Researcher: Which surface of the target, a helix-turn-helix domain-containing protein from Chloroflexota, does this 83-residue minibinder cover?

The target: MRGPKPAYPIALTVEEAQQLQQLVRAHRTPQTLAMRARIILTAHAHPEQSNQQIAEAVSTTDRTVRAWRGRWVKTHSLVDAPRSGAPRRFSPSGARASHSHRL

The starting binder: MAERAAGYTEEEVRDGEKVARALAQMAANNLKRALADPELSEEEKERRRRAFRRFLEIIREAKRRGDYDPAIKAFMERIDMLP

Predicted starting complex, target first:
């Protein structure tokens, strides 16, 4: 139970690593998504690196690296989910303005 | 079949296809994890199956049009496609 540096160890299958690599290599990948993919790929390839070392490698902050590692482990998602969607309590309160139109 | 590249070069269509394929696999993995989660209700699991199926439809249409940008955008806005 010796908490080594990576609080969220990343263990990708071969297929997961390949899909993330495609995201990084493709020119049509949004830059935010590509950076997040690089975080996860680097953590997978270098499990001993600290979040700060990864942050330097992908040109971001330690806080951002830790956030996306945690989100990946829990959801396998690279999308910024505002989590304002509440805990999984599903309520049909229809009058929800989910189409805030400021998109 | 893939000759339906509507105005994009073959390279651009292939680049978008690589992205969409990676996103589809990621969405499939998310669904697999959700279906195995005992904390999720059966109704929630059904909603996630439906959202994934809808995402695959978006990808299918993108393939017909030779333009995967709508699928990439759909992924970025609701990768979970479940809530």
């Amino acid at each position: 139970m010796r908490g080594p540096k990576p609080a969220y160890p990343i263990a990708l299958t071969v297929e997961e690593a390949q899909q993330l690599q495609q995201l990084v290599r493709a020119h049509r990948t949004p830059q935010t998504l590509a950076m997040r993919a690089r975080i996860i790929l680097t953590a997978h390839a270098h499990p001993e690196q600290s979040n700060q070392q990864i942050a330097e490698a992908v040109s971001t902050t330690d806080r951002t690296v830790r956030a996306w590692r945690g989100r990946w482990v829990k959801t396998h998602s690279l999308v910024d989910a505002p989590r304002s969607g509440a805990p999984r309590r599903f309520s049909p309160s229809g009058a929800r303005a989910s189409h805030s139109h400021r998109l | 079949m893939a000759e339906r590249a509507a105005g994009y070069t073959e390279e651009e269509v292939r680049d978008g296809e690589k992205v969409a394929r990676a996103l589809a696999q990621m969405a499939a993995n998310n669904l697999k994890r959700a279906l195995a989660d005992p904390e999720l209700s059966e109704e929630e699991k059904e909603r996630r199956r439906r959202a994934f199926r809808r995402f695959l439809e978006i990808i299918r249409e993108a393939k017909r049009r030779g333009d995967y940008d709508p699928a990439i955008k759909a992924f970025m806005e609701r990768i979970d496609m479940l809530p």

Modeller: It covers helical target residues such as Gln19, Leu23, Leu33 and Trp72, plus the target loops around Arg28 and Val79, mainly using its first and third helices. The structures and binding effects here are computed, not measured. Residues are the binder's unless assigned to the target, and each round edits the parent sequence, the best design so far.

Researcher: Characterise the effect of Gln25 to Thr, Glu39 to Asp, Asp69 to Gln and Asp80 to Tyr.

Modeller: Predicted binding is essentially unaltered, so the parent sequence stays. Neutral Gln69 gives up the salt bridge to target Arg28, while Tyr80, in a loop, gains a hydrogen bond to target Ser77 and packing against target Val79. These may offset each other. Thr25 still meets target Gln19, and position 39 stays off the interface.

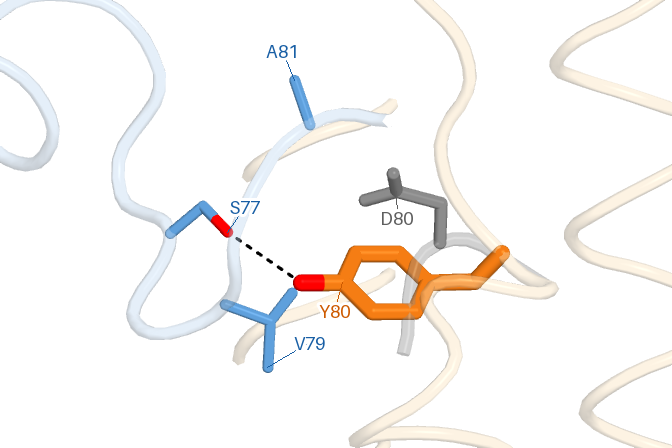
Asp80 to Tyr near target Ser77, Val79 and Ala81, with the old side chain gray, the new one orange and target residues blue. Here and below, any dashes link polar atoms that lie close in one sampled model; the description keeps to bonds found in a majority of the models.

Researcher: Rank Ala22 to Gly, Gln25 to Arg, Asn29 to Met and Leu40 to Ser against the parent sequence.

Modeller: The parent sequence is predicted to bind more strongly, and the variant has no reliable placement. Ala22, in the first helix, rests against target Gln19 and Leu23, and Gln25 also meets that glutamine. Glycine removes a packing methyl and tends to loosen helices, though the four edits cannot be separated.

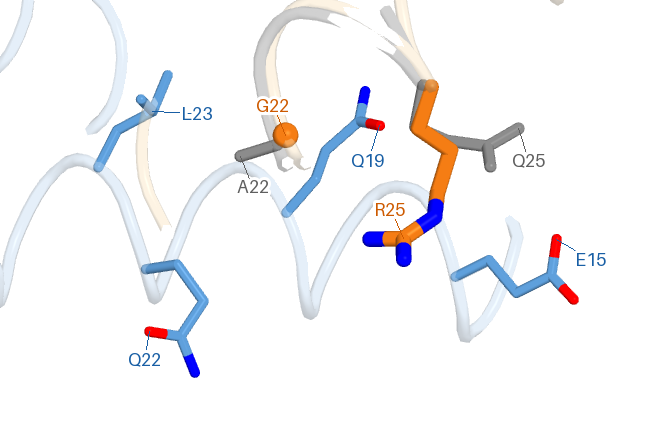
Gln25 to Arg and Ala22 to Gly, laid onto the parent's pose near target Gln19, Gln22 and Leu23.

Researcher: Does binding survive Ala22 to Arg, Leu23 to Gln, Arg33 to His and Ile72 to Val intact?

Modeller: No, it is predicted to weaken, and the pose becomes uncertain. The parent's Leu23 lies against target Leu23 and Leu33. Putting polar glutamine there, beside a long, charged arginine, plausibly suits this greasy patch poorly.

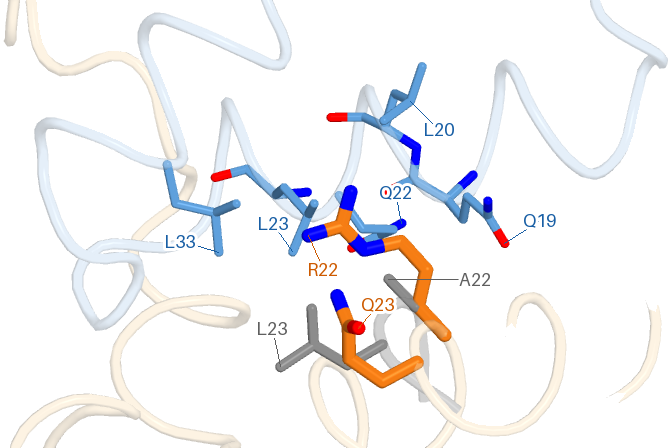
Leu23 to Gln and Ala22 to Arg, laid onto the parent's pose near target Gln19, Leu23 and Leu33.

Researcher: What happens with Asp15 to Lys, Lys18 to Gln, Arg33 to Asn and Phe75 to Tyr?

Modeller: Predicted binding stays about level, and the parent sequence stands. The pose shifts, and Lys15 rests on target His27 without the aspartate's hydrogen bonds to that loop's backbone. Asn33 touches target His76 but forms no hydrogen bond. Meanwhile Gln18 gains a backbone hydrogen bond with target Gln22, and Tyr75 keeps the packing on target Leu33 and Val79. The polar contacts seem somewhat exchangeable.

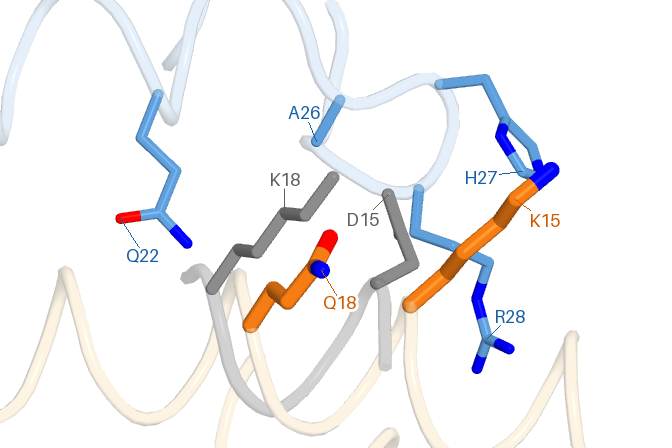
Asp15 to Lys and Lys18 to Gln beside target Gln22, Ala26, His27 and Arg28.

Researcher: Should Ile72 to Thr and Phe75 to Trp go into affinity maturation?

Modeller: No, they are predicted to undermine binding, and no dependable pose emerges. In the third helix, Ile72 covers target Pro30 and Phe75 contacts target Leu33 and Val79. Threonine offers less nonpolar surface and tryptophan needs more room, so either could be responsible.

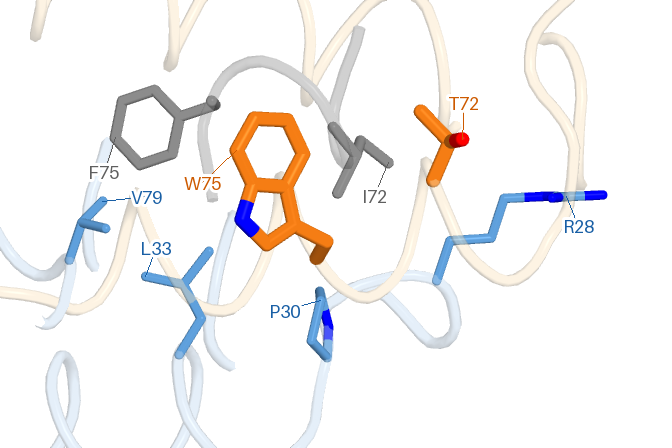
Phe75 to Trp and Ile72 to Thr, laid onto the parent's pose near target Pro30, Leu33 and Val79.

Researcher: How would you describe the effect of Glu12 to Phe, Asp15 to Ser, Asn29 to His and Arg33 to Gln?

Modeller: Predicted binding suffers, with the placement unresolved. Two acids near target Arg28 disappear, which may reduce electrostatic attraction. But Asp15 and Arg33 were both replaced in a neutral variant, so their lost hydrogen bonds alone are a poor explanation.

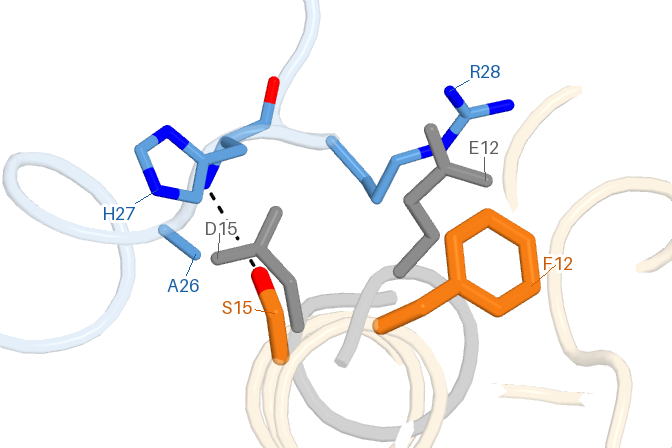
Asp15 to Ser and Glu12 to Phe near target Ala26, His27 and Arg28.

Researcher: Which binds more strongly, Glu44 to Asn or the parent sequence?

Modeller: Neither; they look equivalent in the prediction, so Glu44 stays. This second-helix position has no lasting target contact with either side chain.

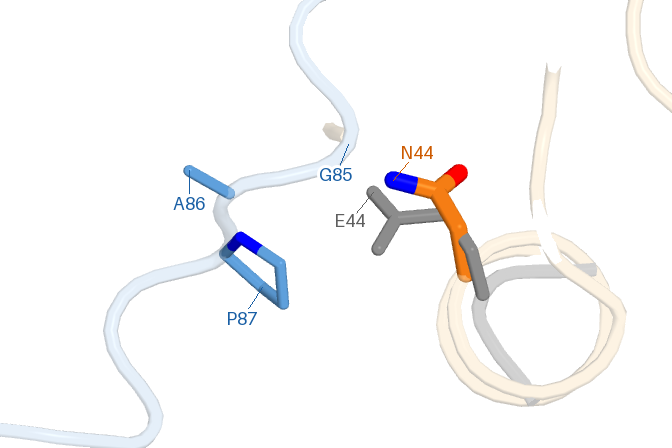
Glu44 to Asn, with the old binder laid onto the new pose and target Gly85, Ala86 and Pro87 drawn.

Researcher: Does binding come through Ala22 to Val intact?

Modeller: Yes, and it is predicted to improve, making this the new parent sequence. Valine keeps the contacts with target Gln19 and Leu23 and adds target Gln22. The pose shifts, and Lys18 and Gln25 let go of the target's glutamines. Two extra methyl groups probably fill space that alanine left open.

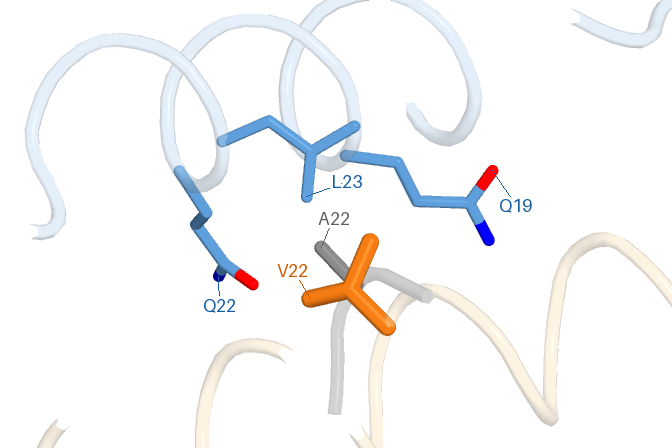
Ala22 to Val beside target Gln19, Gln22 and Leu23.

Researcher: What becomes of binding with Leu23 to Tyr, Met26 to Tyr, Asn30 to Leu and Ile79 to Arg?

Modeller: It likely drops sharply, with no trustworthy pose predicted. Two rigid rings replace side chains that fit against target Leu23, Leu33 and Leu78, which may crowd the interface. Leucine's side chain also cannot reproduce Asn30's hydrogen bond to the backbone of target His76.

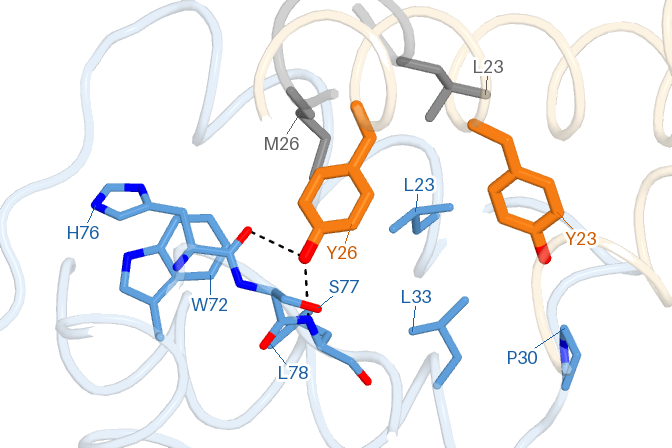
Met26 to Tyr and Leu23 to Tyr near target Leu23, Leu33, Trp72 and Leu78.

Researcher: Is Val19 to Asp worth taking forward?

Modeller: No, it is predicted to undermine binding severely, leaving the pose undefined. Val19, in the first helix, lies against target Arg28 and Thr29. An acid beside arginine sounds attractive, but the likely cost is lost nonpolar packing and a charge stripped of water.

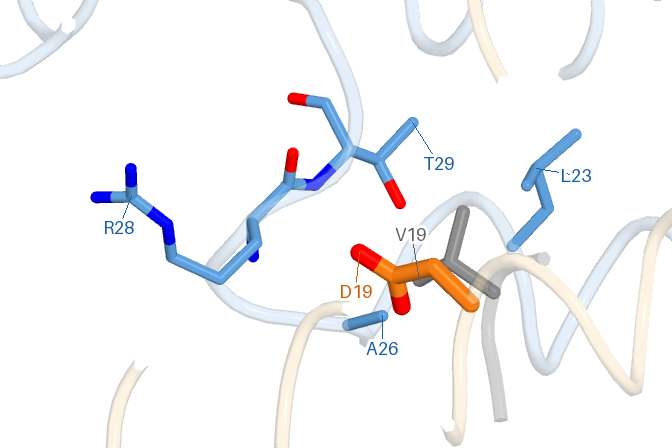
Val19 to Asp near target Leu23, Ala26, Arg28 and Thr29.

Researcher: Characterise the effect of Lys73 to Arg with Ile79 to Pro.

Modeller: Predicted binding improves greatly, and both join the parent sequence. Neither position holds a steady target contact just before or after the change, although Phe75 regains packing on target Leu33. Proline might stiffen the loop after the third helix, but the contacts do not explain so large a gain.

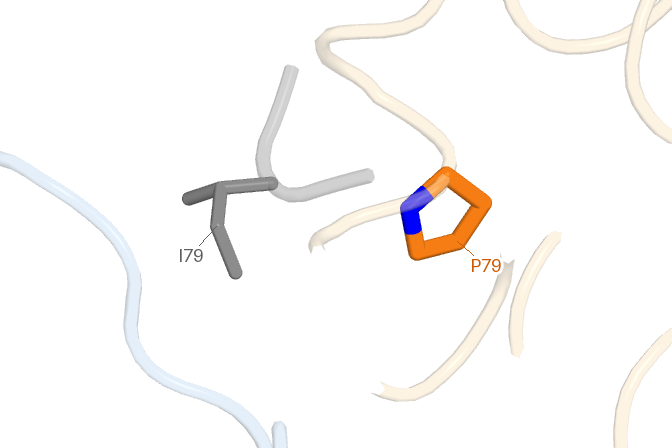
Ile79 to Pro, with the old binder laid onto the new pose and no target residue near enough to draw.

Researcher: How does Val22 to Ile with Arg78 to Lys rank?

Modeller: The parent sequence is predicted to bind far more strongly. Ile22 touches the same target residues as valine. Arg78, however, lay along target Val79, Asp80, Ala81 and Pro82, and lysine loses all that despite its matching charge. Phe75 also leaves target Leu33. The contacts point toward position 78, without clearing isoleucine.

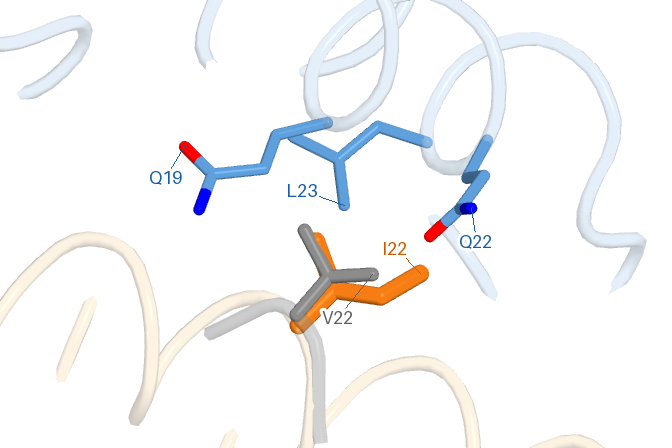
Val22 to Ile beside target Gln19, Gln22 and Leu23.

Researcher: Does binding survive Glu12 to Asp, Arg33 to Gly, Leu40 to Met and Arg78 to Phe?

Modeller: Yes, and the prediction improves, so all four enter the parent sequence. Asp12 settles against target Arg28, which glutamate only grazed, and Phe78 contacts just target Val79, a suitably nonpolar partner. Gly33 leaves target His76, and Met40 remains off the interface. As the pose shifts, Met26 gains a backbone hydrogen bond with target Ser77 and Val19 reaches target Leu23, while Tyr8 and Asp15 lose hydrogen bonds. No single edit can take the credit.

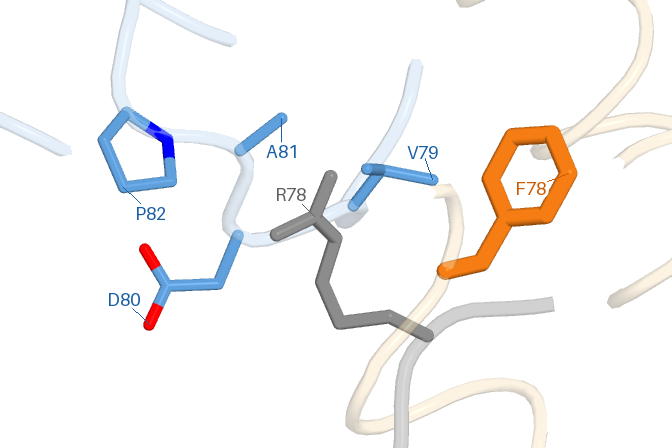
Arg78 to Phe beside target Val79, Asp80, Ala81 and Pro82.

Researcher: What happens with Met26 to Val and Ile72 to Arg?

Modeller: Predicted binding falls steeply, and no convincing pose remains. Met26 reaches among target Leu23, Trp72, Ser77 and Leu78, probably too far for valine. Arg72 also brings positive charge to the contact with target Pro30, near target Arg28.

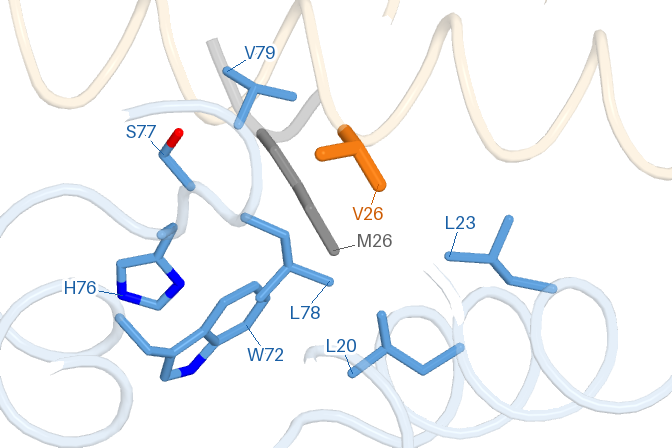
Met26 to Val near target Leu23, Trp72, Ser77 and Leu78.

Researcher: Should Met26 to Leu, Asn30 to Lys, Phe75 to Tyr and Phe78 to Tyr go in?

Modeller: No, they are predicted to weaken binding greatly. In a shifted pose, Leu26 retains only target Trp72, and Lys30 trades target Val79 for Ser77. Tyr75 keeps target Val79 but loses target Leu33 and Leu78, while Tyr78 disengages. Tyr75 appeared earlier in a neutral variant, so I suspect the combination, including the loss of methionine's flexible reach.

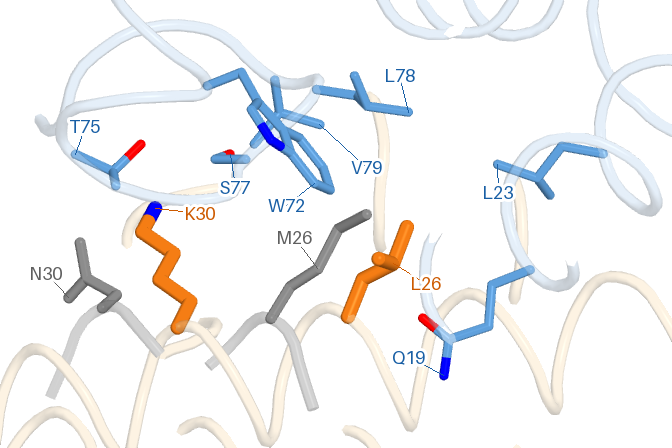
Met26 to Leu and Asn30 to Lys near target Leu23, Trp72, Ser77 and Val79.

Researcher: Describe the effect of Val19 to Leu, Leu23 to Phe, Ile72 to Leu and Glu77 to Asp.

Modeller: Predicted binding suffers badly. Leu19 adds target Ala26, and Phe23 meets target Leu23 and Leu33 more fully. Yet Leu72 moves from target Pro30 to Arg28, and Phe75 loses target Leu78. Position 77 makes no steady contact either way. Extra bulk may spoil the fit even while adding contacts.

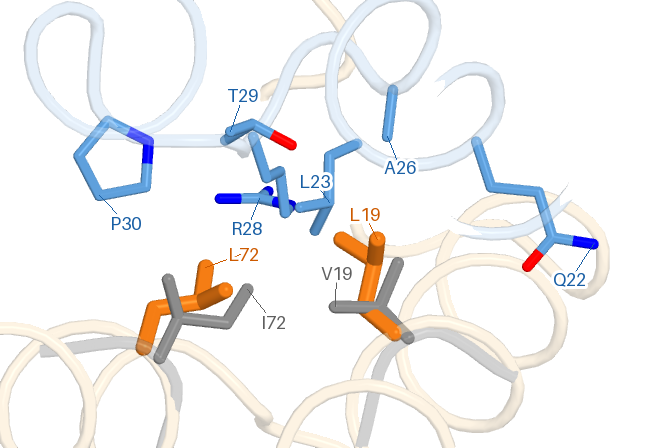
Val19 to Leu and Ile72 to Leu near target Leu23, Ala26, Arg28 and Pro30, with the old binder laid onto the new pose.

Researcher: Rank Asp12 to Glu with Ile72 to Met against the parent sequence.

Modeller: The parent sequence is far stronger in the prediction. Glu12 loses target Arg28, while Met72 keeps target Pro30 and extends to that arginine. The shorter acid and the more rigid isoleucine may fit better, but these modest contact changes explain little of the drop.

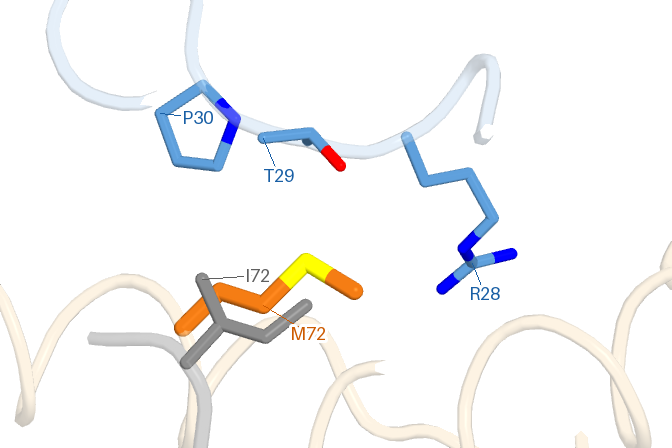
Ile72 to Met beside target Arg28, Thr29 and Pro30.

Researcher: Does binding remain intact with Ala27 to Gly and Arg48 to Lys?

Modeller: No, it is predicted to weaken greatly. Ala27 only brushed target Ser77 and Val79, and Arg48, in the second helix, target Pro82. Those touches vanish, the pose shifts, and Met26 and Asn29 lose their backbone hydrogen bonds with target Ser77 and His76. Glycine may unsettle the helix that presents them.

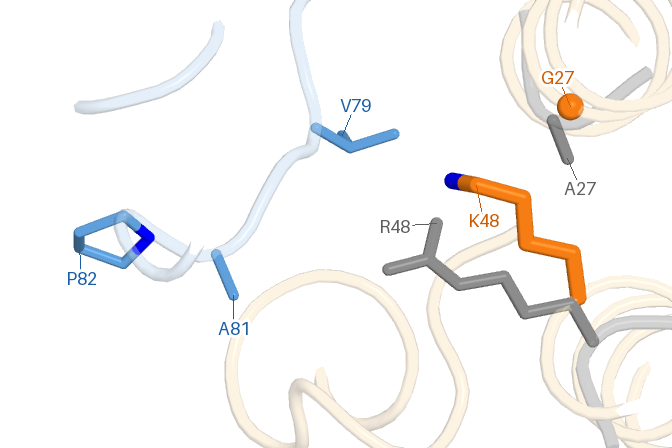
Arg48 to Lys and Ala27 to Gly near target Val79, Ala81 and Pro82.

Researcher: What happens with Leu23 to Ala, Asp37 to Leu, Asp69 to Arg and Glu77 to Tyr?

Modeller: Predicted binding goes down sharply. Asp37 and Asp69 formed salt bridges with target Arg83 and Arg28 respectively, and both bridges disappear as the pose shifts. Ala23 no longer reaches the target's leucines, and Tyr77 finds no partner. Removing Asp69 was tolerated in an earlier combination, so the charge reversal or the accumulated losses may be what matters.

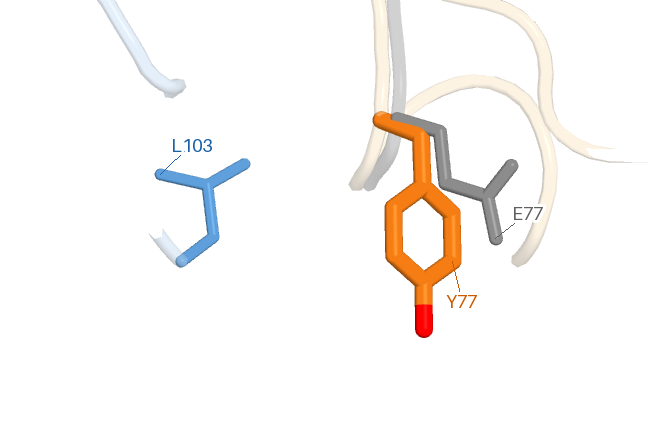
Glu77 to Tyr, with the old binder laid onto the new pose and target Leu103 drawn.

Researcher: Which design comes out best overall?

Modeller: The current parent sequence, carrying Asp12, Val22, Gly33, Met40, Arg73, Phe78 and Pro79. It is predicted to bind far better than the starting binder, with a confidently modelled interface.

Its sequence: MAERAAGYTEEDVRDGEKVARVLAQMAANNLKGALADPEMSEEEKERRRRAFRRFLEIIREAKRRGDYDPAIRAFMEFPDMLP

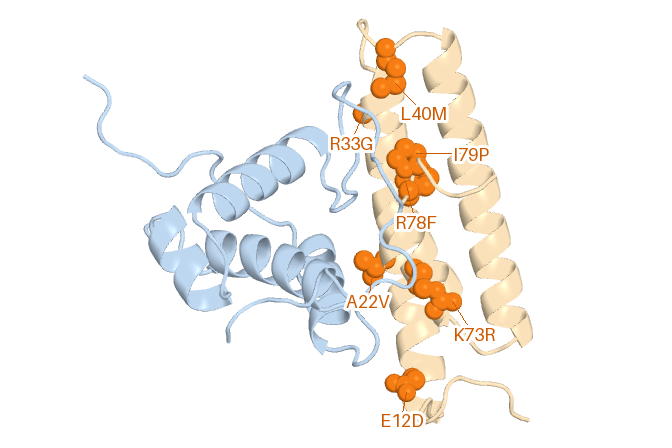
The whole final complex, with the target pale blue, the binder pale orange and side chains that differ from the start as orange spheres.

Researcher: What does this target want from a binder?

Modeller: The predictions favor closely fitted nonpolar side chains at the centre. In the first helix, that means valines at 19 and 22 against target Leu23, leucine at 23, and flexible Met26 reaching target Trp72 and Leu78. Further along, Ile72 and Met76 cover target Pro30, Phe75 meets target Leu33, Leu78 and Val79, and Phe78 also rests on that valine. Around the edge they favor aspartates at 12 and 69 for target Arg28 and at 37 for target Arg83, with Asn29 bonding to the backbone of target His76. Arg73 and Pro79 are worth keeping as a pair.

They argue against an acid at 19 and, less directly, against glycine at 22 or 27 and replacing Leu23, Met26 or Ile72, even with similar side chains. Only the valines at 19 and 22 have support from single edits; the other preferences rest on combinations and modelled contacts.